The target was a Knr4/Smi1-like domain-containing protein.

Target sequence: MVRLLTVLGDPPMRYRNVVAWSRLERDLGVSLPAAYKEIVDGYTPVEVNGHLHLMHSATRRWNLAEKIRSTSEAWSQVEWDEDEFEGDPRESLGVSELRFGDADGLIPIASINRGETSFYAPKGRQGAGTLFVENGEGEFFEYSMGFAEWLWRWLNGEEVTGPGGAAYYPGPVALRDLPMTPDERPEVRYGPSRDV

Starting nanobody: EVQLVESGGGLVQPGGSLRLSCVGSGRTPRGSSIGWYRQAPGQEPEFLARIKLFNYKNYADSVKGRFTISRDLAKSTVYLQMDYLKPEDTAVYYCNARRRAYKWEAWGQGTQVTVSS

The predicted pose of the binder on its target:
């Protein structure tokens, strides 16, 4: 988390709501990682570098709980029980069924507008939790790290969205608040200058 | 076991429109993206458009604004709507199903599109 402040800047903290986390986590049956909740509370709802979307726990639009529910519903309609495949999340999670939006499976926590989805998997690493990224083509890649580390690596152009997905956007990190009304046109704000 | 079949090609006048269809006969691997390519004689294949899971779409700059990819999940069909066709759009059009990290692909047989007066 501390490293992220050096590139994102001070969090605006526009929409913090502790009650919303309690309700969301009750519905999920698991707590989300503290670092993830800090990022959501501090910066969201936001588009990062024109591509990464992070939703907010308490806002009426761009709501995280609604996004998790709708994304998980859509993902559950895909038949994942076909052929064996490399990187199968079921093996890492120790489960027989690939589930979405609950404690035994993959909880969608971020999306990239090119088609990638980042999932938190609470049962990964024997209950310590892990991340999976699906690359928009039915392929899952595990990243055994916390969300703050994952976001740091993504911002630095490291390959954390599967092979061929790395992209680096030079200069200060661009942050665009997502519009809370159809007519709003939020400007892009920038984090601190960074070493590149 | 996966077979892709294109249809909707034909002869059309400049400025006209065509809608190509790509139908999978069999079970496309879950989450695979579906794309459209074209190849004119003596040319390299050209990427046109790709639709990913949950309607994420990518277009080549050469066709952006004129071509639209879409999907009907109930019919297991992906469409390429082609508007404002030009003679340089004349080619064989192929659909493709892909899973990039495994380097798996399936191709259709192609459908001819000819744009001529």
């Amino acid at each position: 988390m501390v490293r992220l402040l050096t590139v994102l800047g001070d969090p605006p903290m526009r929409y913090r709501n502790v009650v919303a986390w309690s309700r969301l986590e009750r519905d999920l049956g698991v707590s989300l990682p503290a670092a993830y909740k800090e990022i959501v509370d501090g910066y969201t709802p936001v588009e990062v570098n024109g591509h990464l979307h992070l939703m907010h726990s308490a806002t009426r639009r761009w709501n995280l709980a609604e996004k998790i529910r709708s994304t998980s519903e859509a993902w559950s309609q895909v038949e994942w029980d076909e052929d064996e495949f490399e990187g199968d999340p079921r093996e890492s999670l120790g489960v027989s069924e690939l589930r979405f939006g609950d404690a035994d499976g993959l909880i969608p926590i971020a999306s990239i507008n090119r088609g990638e989805t980042s999932f938190y998997a609470p049962k990964g690493r024997q209950g310590a939790g892990t991340l999976f990224v699906e690359n928009g083509e039915g392929e899952f890649f595990e990243y055994s790290m916390g969300f703050a580390e994952w976001l740091w690596r993504w911002l630095n152009g490291e390959e954390v969205t599967g092979p061929g997905g790395a992209a680096y956007y030079p200069g200060p990190v661009a942050l665009r608040d997502l519009p809370m009304t159809p007519d709003e046109r939020p400007e892009v704000r920038y984090g601190p200058s960074r070493d590149v | 076991e996966v077979q892709l079949v294109e249809s909707g090609g034909g002869l059309v006048q400049p400025g006209g429109s065509l809608r190509l269809s790509c139908v999978g006969s069999g079970r496309t691997p879950r989450g695979s993206s579906i794309g459209w390519y074209r190849q004119a004689p003596g040319q390299e294949p050209e990427f046109l458009a790709r639709i990913k899971l949950f309607n994420y779409k990518n277009y080549a700059d050469s066709v952006k604004g004129r071509f639209t990819i879409s999907r009907d999940l109930a019919k297991s069909t992906v469409y390429l709507q082609m508007d404002y066709l030009k003679p340089e759009d004349t080619a064989v059009y192929y659909c493709n199903a892909r899973r990039r990290a495994y380097k798996w692909e399936a191709w259709g047989q192609g459908t001819q599109v000819t744009v001529s007066s």

All structures and binding changes described here were computed, not observed in an experiment.

## Ser32 and Arg99

The first variant put proline in place of the nanobody's Ser32, in CDR1, and phenylalanine in place of Arg99, in CDR3. The serine had grazed target Glu137, while the arginine had hydrogen-bonded to the Gly138 backbone and rested on Glu139.

The pair was predicted to be roughly affinity-neutral, so the starting design remained the current lead. The pose shifted, with Phe99 against target Val78, Trp80, Glu137 and Gly138, and Pro32 without a stable partner. New hydrophobic packing may have offset lost polar interactions.

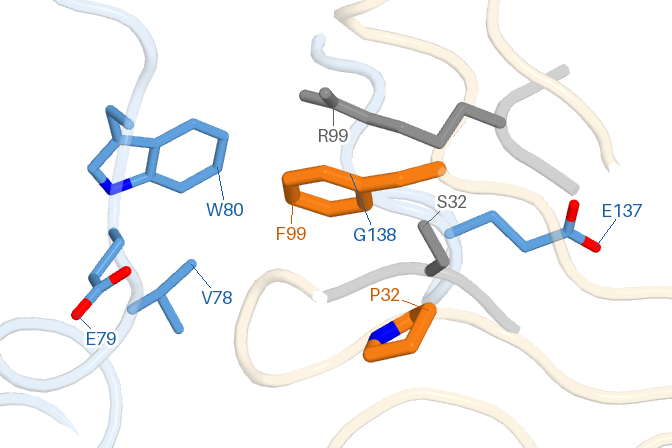
Phenylalanine in place of Arg99 and proline in place of Ser32, with the old binder overlaid on the new pose: old side chains gray, new ones orange, and target residues, including Trp80 and Glu137, blue. Each close-up shows one of several predicted models, with close polar atoms joined by dashes; a bond that most other predictions lack is treated as absent in the text.

## Tyr56

Threonine in place of Tyr56 removed a CDR2 ring that had lain against target Asn113, Arg114 and Gly115. The predicted outcome, relative to the current lead, was a loss of affinity, and the mutation was set aside. No reliable pose emerged, so reduced packing by the smaller side chain was only a guess.

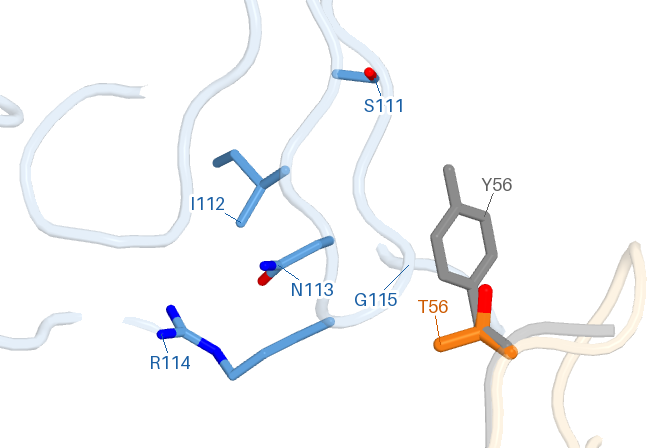
Threonine in place of Tyr56, beside target Asn113, Arg114 and Gly115.

## Ser33 and Leu53

Next came arginine in place of Ser33 in CDR1 and phenylalanine in place of Leu53 in CDR2. The serine had hydrogen-bonded to target Glu137, and the leucine had leaned on Trp75.

With both installed, the nanobody was expected to be a far inferior binder. It could not be placed with confidence. Either larger side chain might have crowded the interface, however attractive arginine looked beside a glutamate.

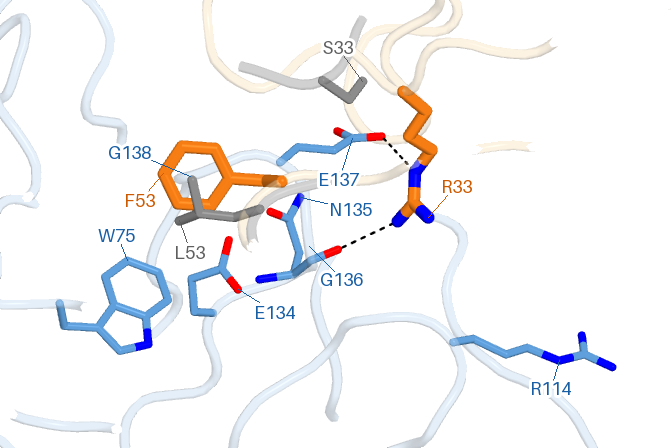
Arginine in place of Ser33 and phenylalanine in place of Leu53, near target Trp75 and Glu137.

## Tyr56 and Ala101

This variant carried leucine in place of Tyr56, beside the target's Asn113 to Gly115 stretch, and histidine in place of Ala101. That CDR3 alanine had nestled against target Phe141 and Pro163, its backbone hydrogen-bonded to Glu139.

Versus the current lead, the variant was predicted to bind far worse, and its pose was uncertain. Histidine may have been too bulky, though losing the tyrosine could also have contributed.

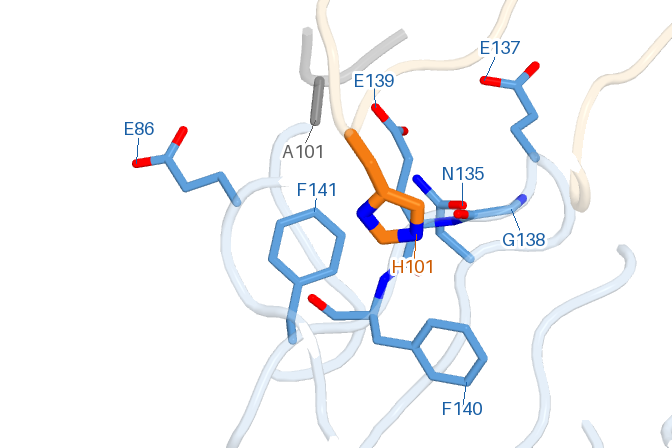
Histidine in place of Ala101, overlaid on the earlier pose near target Glu139 and Phe141.

## Arg99

Lysine in place of Arg99 kept the positive charge at a position that had touched target Gly138 and Glu139. The mutation was computed to be affinity-enhancing, and this variant became the current lead.

Lys99 still lay against Glu139 but lacked the hydrogen bond to Gly138. A cation plausibly suited this acidic surface, but the contacts did not explain why lysine did better than arginine.

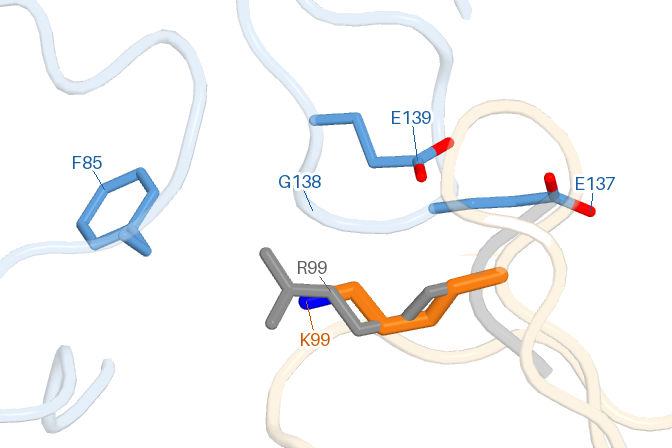
Lysine in place of Arg99, beside target Gly138 and Glu139.

## Gly31 and Tyr102

Asparagine in place of Gly31 in CDR1 came with serine in place of Tyr102 in CDR3. The glycine had only skimmed target Gly136 to Gly138, whereas the tyrosine had both packed and hydrogen-bonded with Glu86 and Glu139.

Against the current lead, the modelled binding outcome was a gain, and both mutations were carried forward. Asn31 hydrogen-bonded to the backbone of target Glu79. Ser102 gave up Glu86 but bonded to Glu139 through its hydroxyl as well as its backbone. Either new polar contact could have helped.

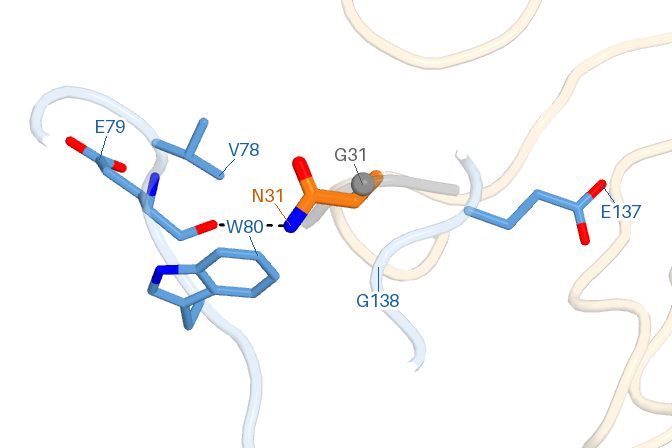
Asparagine in place of Gly31, near target Val78, Glu79 and Trp80.

## Arg30 and Phe54

Here the mutations were tyrosine in place of Arg30 and isoleucine in place of Phe54. The CDR1 arginine had formed salt bridges with target Glu79 and Asp81, and the CDR2 phenylalanine had covered Ala74, Trp75 and Val78.

With these installed, the nanobody was predicted to be a roughly equivalent binder, and neither was kept. Tyr30 merely brushed Val78, and Ile54 reached only Ala74 and Trp75. Neighbours may have compensated, since binder Arg27 picked up a salt bridge to Glu79 and binder Leu53 met Val78.

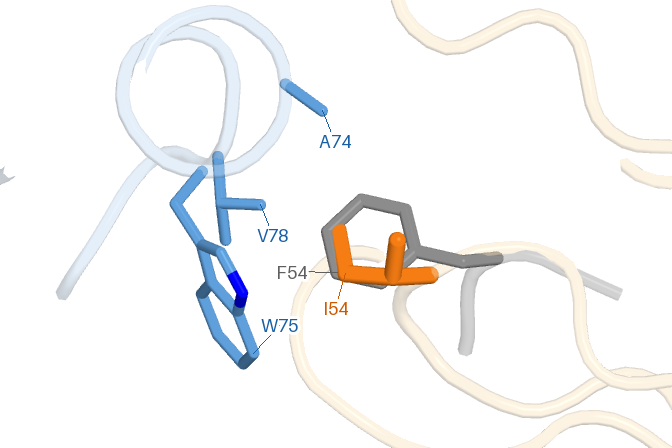
Isoleucine in place of Phe54, facing target Ala74, Trp75 and Val78.

## Ser33 and Tyr56

This variant combined alanine in place of Ser33, which had hydrogen-bonded to target Glu137, with threonine in place of Tyr56, which had covered Asn113 to Gly115. It was predicted to bind better than the current lead and replaced it.

Ala33 still touched Glu137, and Thr56 retained Arg114 and Gly115. Binder Lys52 gained a salt bridge to Glu137, and binder Pro29 settled against target Glu84. Removing the serine hydroxyl may have freed the carboxylate for the lysine. Because the threonine alone had fared worse earlier, its effect apparently depended on Ala33 or the intervening mutations.

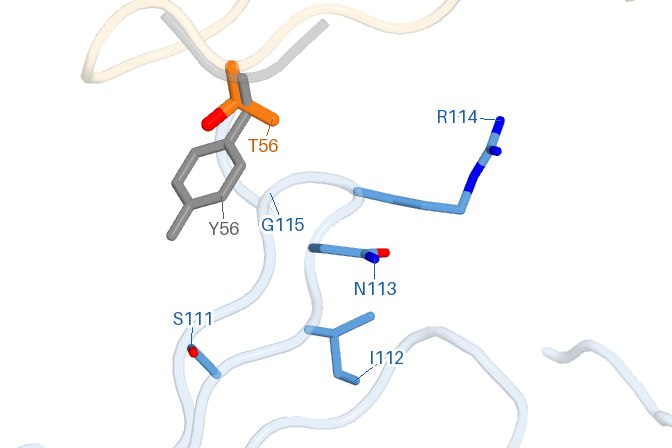
Threonine in place of Tyr56, alongside target Ser111 to Gly115.

## Phe54 and Arg98

Alanine in place of Phe54 was paired with lysine in place of Arg98. The ring had spanned target Ala74, Trp75 and Val78, and the CDR3 arginine had formed a salt bridge with Glu137.

The prediction marked this pair as strongly affinity-reducing. Ala54 touched only Trp75, and Lys98 scarcely reached Glu137. Both side chains were probably too short for their partners, though their shares of the loss could not be separated.

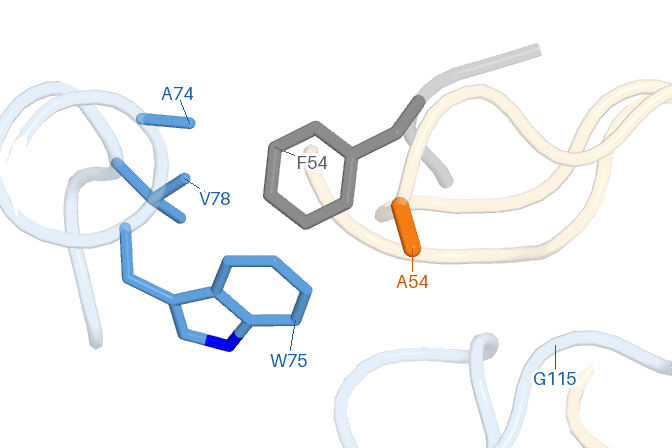
Alanine in place of Phe54, near target Ala74, Trp75 and Val78.

## Lys99

Tyrosine in place of Lys99 exchanged the cation resting on target Glu139 for a neutral ring. The computed binding outcome, compared with the current lead, was a large loss.

Tyr99 lay against target Glu84 instead, while binder Pro29 lost that residue and Arg30 lost its packing and backbone hydrogen bond with target Asp81. The ring probably disturbed CDR1. Charge alone was a less convincing explanation, since phenylalanine had been tolerated here alongside Pro32.

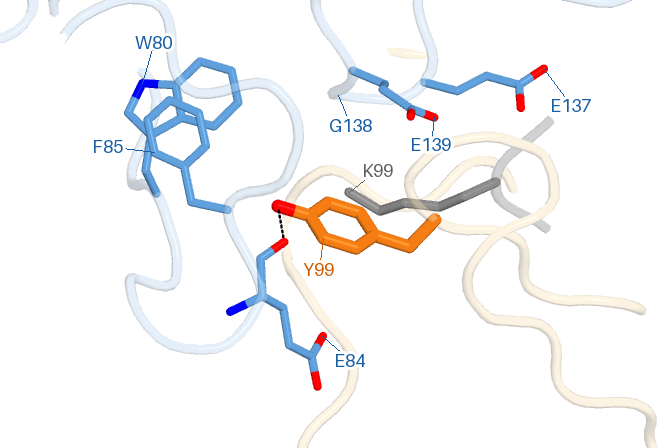
Tyrosine in place of Lys99, near target Glu84, Phe85 and Glu139.

## Pro29 and Leu53

Valine in place of Pro29 accompanied lysine in place of Leu53. The CDR1 proline had touched target Glu84. The leucine had sat against Trp75, Val78 and Gly136, sharing a backbone hydrogen bond with that glycine.

So altered, the nanobody was expected to be a much inferior binder, and no trustworthy pose was found. Burying a charge in a hydrophobic patch was one likely cost, and loosening CDR1 by removing its proline was possibly another.

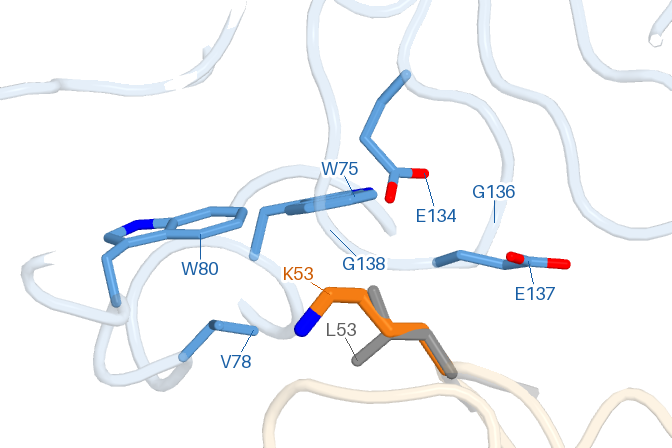
Lysine in place of Leu53, near target Trp75, Val78 and Gly136.

## Phe54

Isoleucine in place of Phe54 was now tried alone, where the ring had contacted target Ala74, Trp75 and Val78. Versus the current lead, it was predicted to bind worse.

Ile54 again missed Val78, and CDR1 lost contacts with target Glu84 and Asp81. The broad ring seemed to cover this patch better. In the earlier pairing, Tyr30 or the different background may have masked the cost.

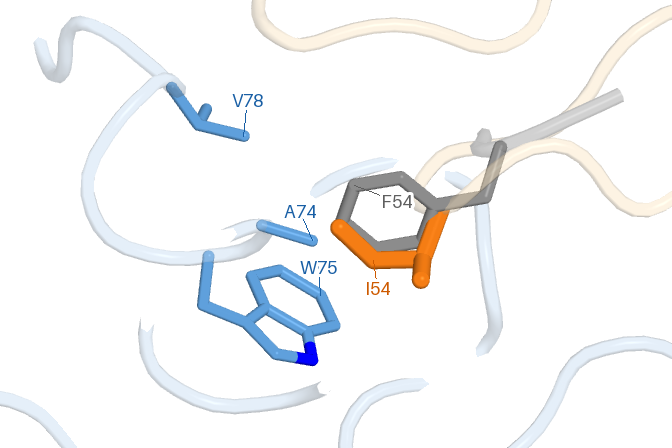
Isoleucine in place of Phe54, beside target Ala74, Trp75 and Val78.

## Ala33 and Arg100

This variant had histidine in place of Ala33, which had touched target Glu137, and leucine in place of Arg100. That CDR3 arginine had formed a salt bridge with target Glu116, hydrogen-bonded to the Thr161 and Pro163 backbones and lain on Gly164, while its own backbone engaged Glu137 and Glu139.

The mutations were computed to be severely affinity-reducing, and the pose was unresolved. Leucine could not supply the guanidinium's polar interactions, and histidine may have crowded Glu137, so either could have been responsible.

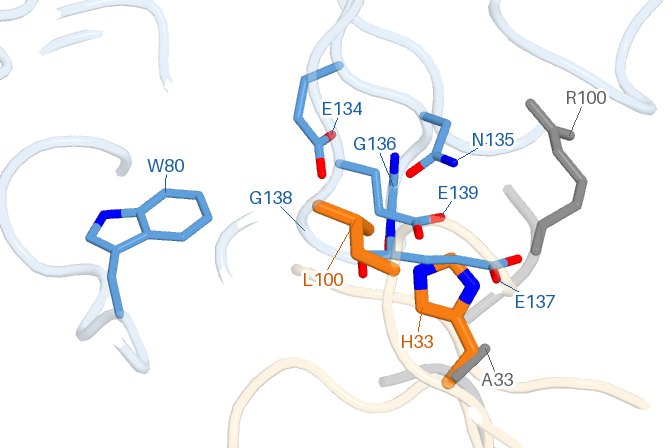
Leucine in place of Arg100 and histidine in place of Ala33, overlaid on the earlier pose near target Glu137 and Glu139.

## Leu53 and Ser102

Isoleucine in place of Leu53 came with tyrosine in place of Ser102. The leucine had contacted target Trp75, Val78 and Gly136, and the serine had hydrogen-bonded to Glu139. Relative to the current lead, the predicted binding outcome was a loss.

Ile53 kept the same partners, while Tyr102 regained packing with target Glu86 but lacked serine's side-chain bond to Glu139. That hinted at a preference for serine, although isoleucine's different branching could also have mattered.

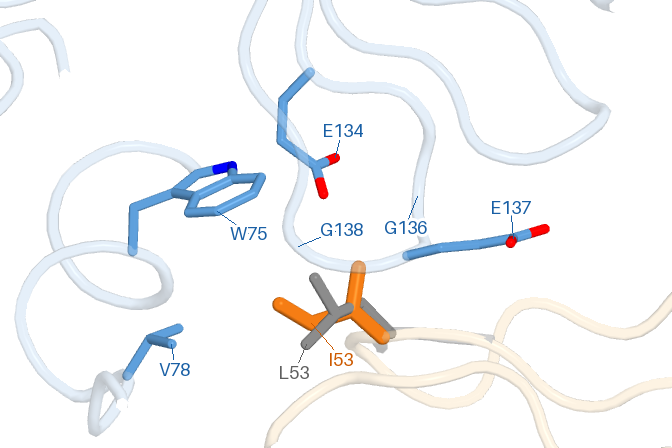
Isoleucine in place of Leu53, beside target Trp75, Val78 and Gly136.

## Arg98

Glycine in place of Arg98 removed the side chain that had formed a salt bridge with target Glu137. With this mutation installed, the nanobody was predicted to be an inferior binder. Gly98 made almost no contact with Glu137, so the missing ion pair was the likely cause, perhaps along with added loop flexibility.

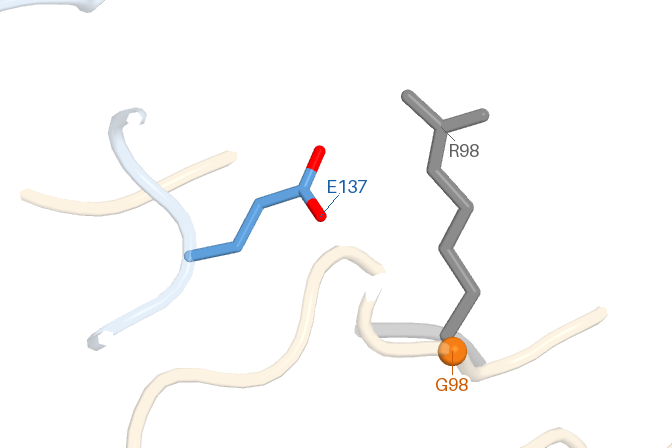
Glycine in place of Arg98, opposite target Glu137.

## The resulting design

The best design carried Asn31, Ala33, Thr56, Lys99 and Ser102. It was predicted to bind far better than the starting nanobody, with a confidently modelled interface.

Final nanobody: EVQLVESGGGLVQPGGSLRLSCVGSGRTPRNSAIGWYRQAPGQEPEFLARIKLFNTKNYADSVKGRFTISRDLAKSTVYLQMDYLKPEDTAVYYCNARKRASKWEAWGQGTQVTVSS

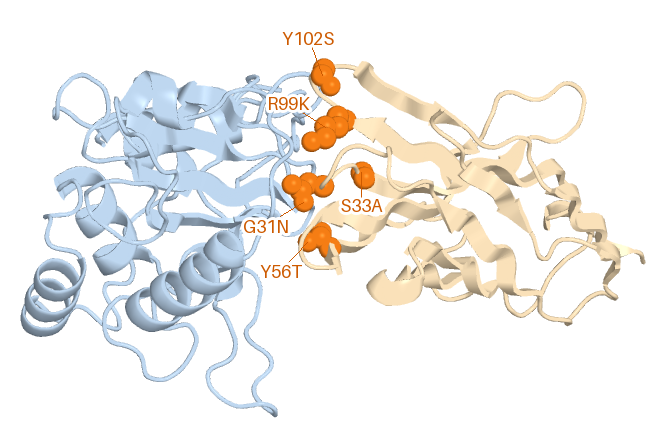
The final complex, with the target pale blue, the binder pale orange and side chains differing from the start as orange spheres.

The predictions favored a binder that met this target's acidic surface with positive charge: Lys52 and Arg98 at target Glu137, Lys99 at Glu139, and Arg100 at Glu116. Binder Arg30 paired with Glu79 and Asp81 but seemed more replaceable. The target's hydrophobic patch around Trp75 and Val78 was best served by binder Leu53 and the aromatic Phe54.

Elsewhere on the binder, the predictions favored small side chains at 33 and 101 and compact hydrogen-bonding ones at 31 and 102, though all were tested only in pairs. Threonine at 56 depended on context. They argued against shrinking Phe54, shortening Arg98 or putting tyrosine at 99, and, less certainly, against bulk at 33 or 101, charge at 53 and a hydrophobic residue at 100.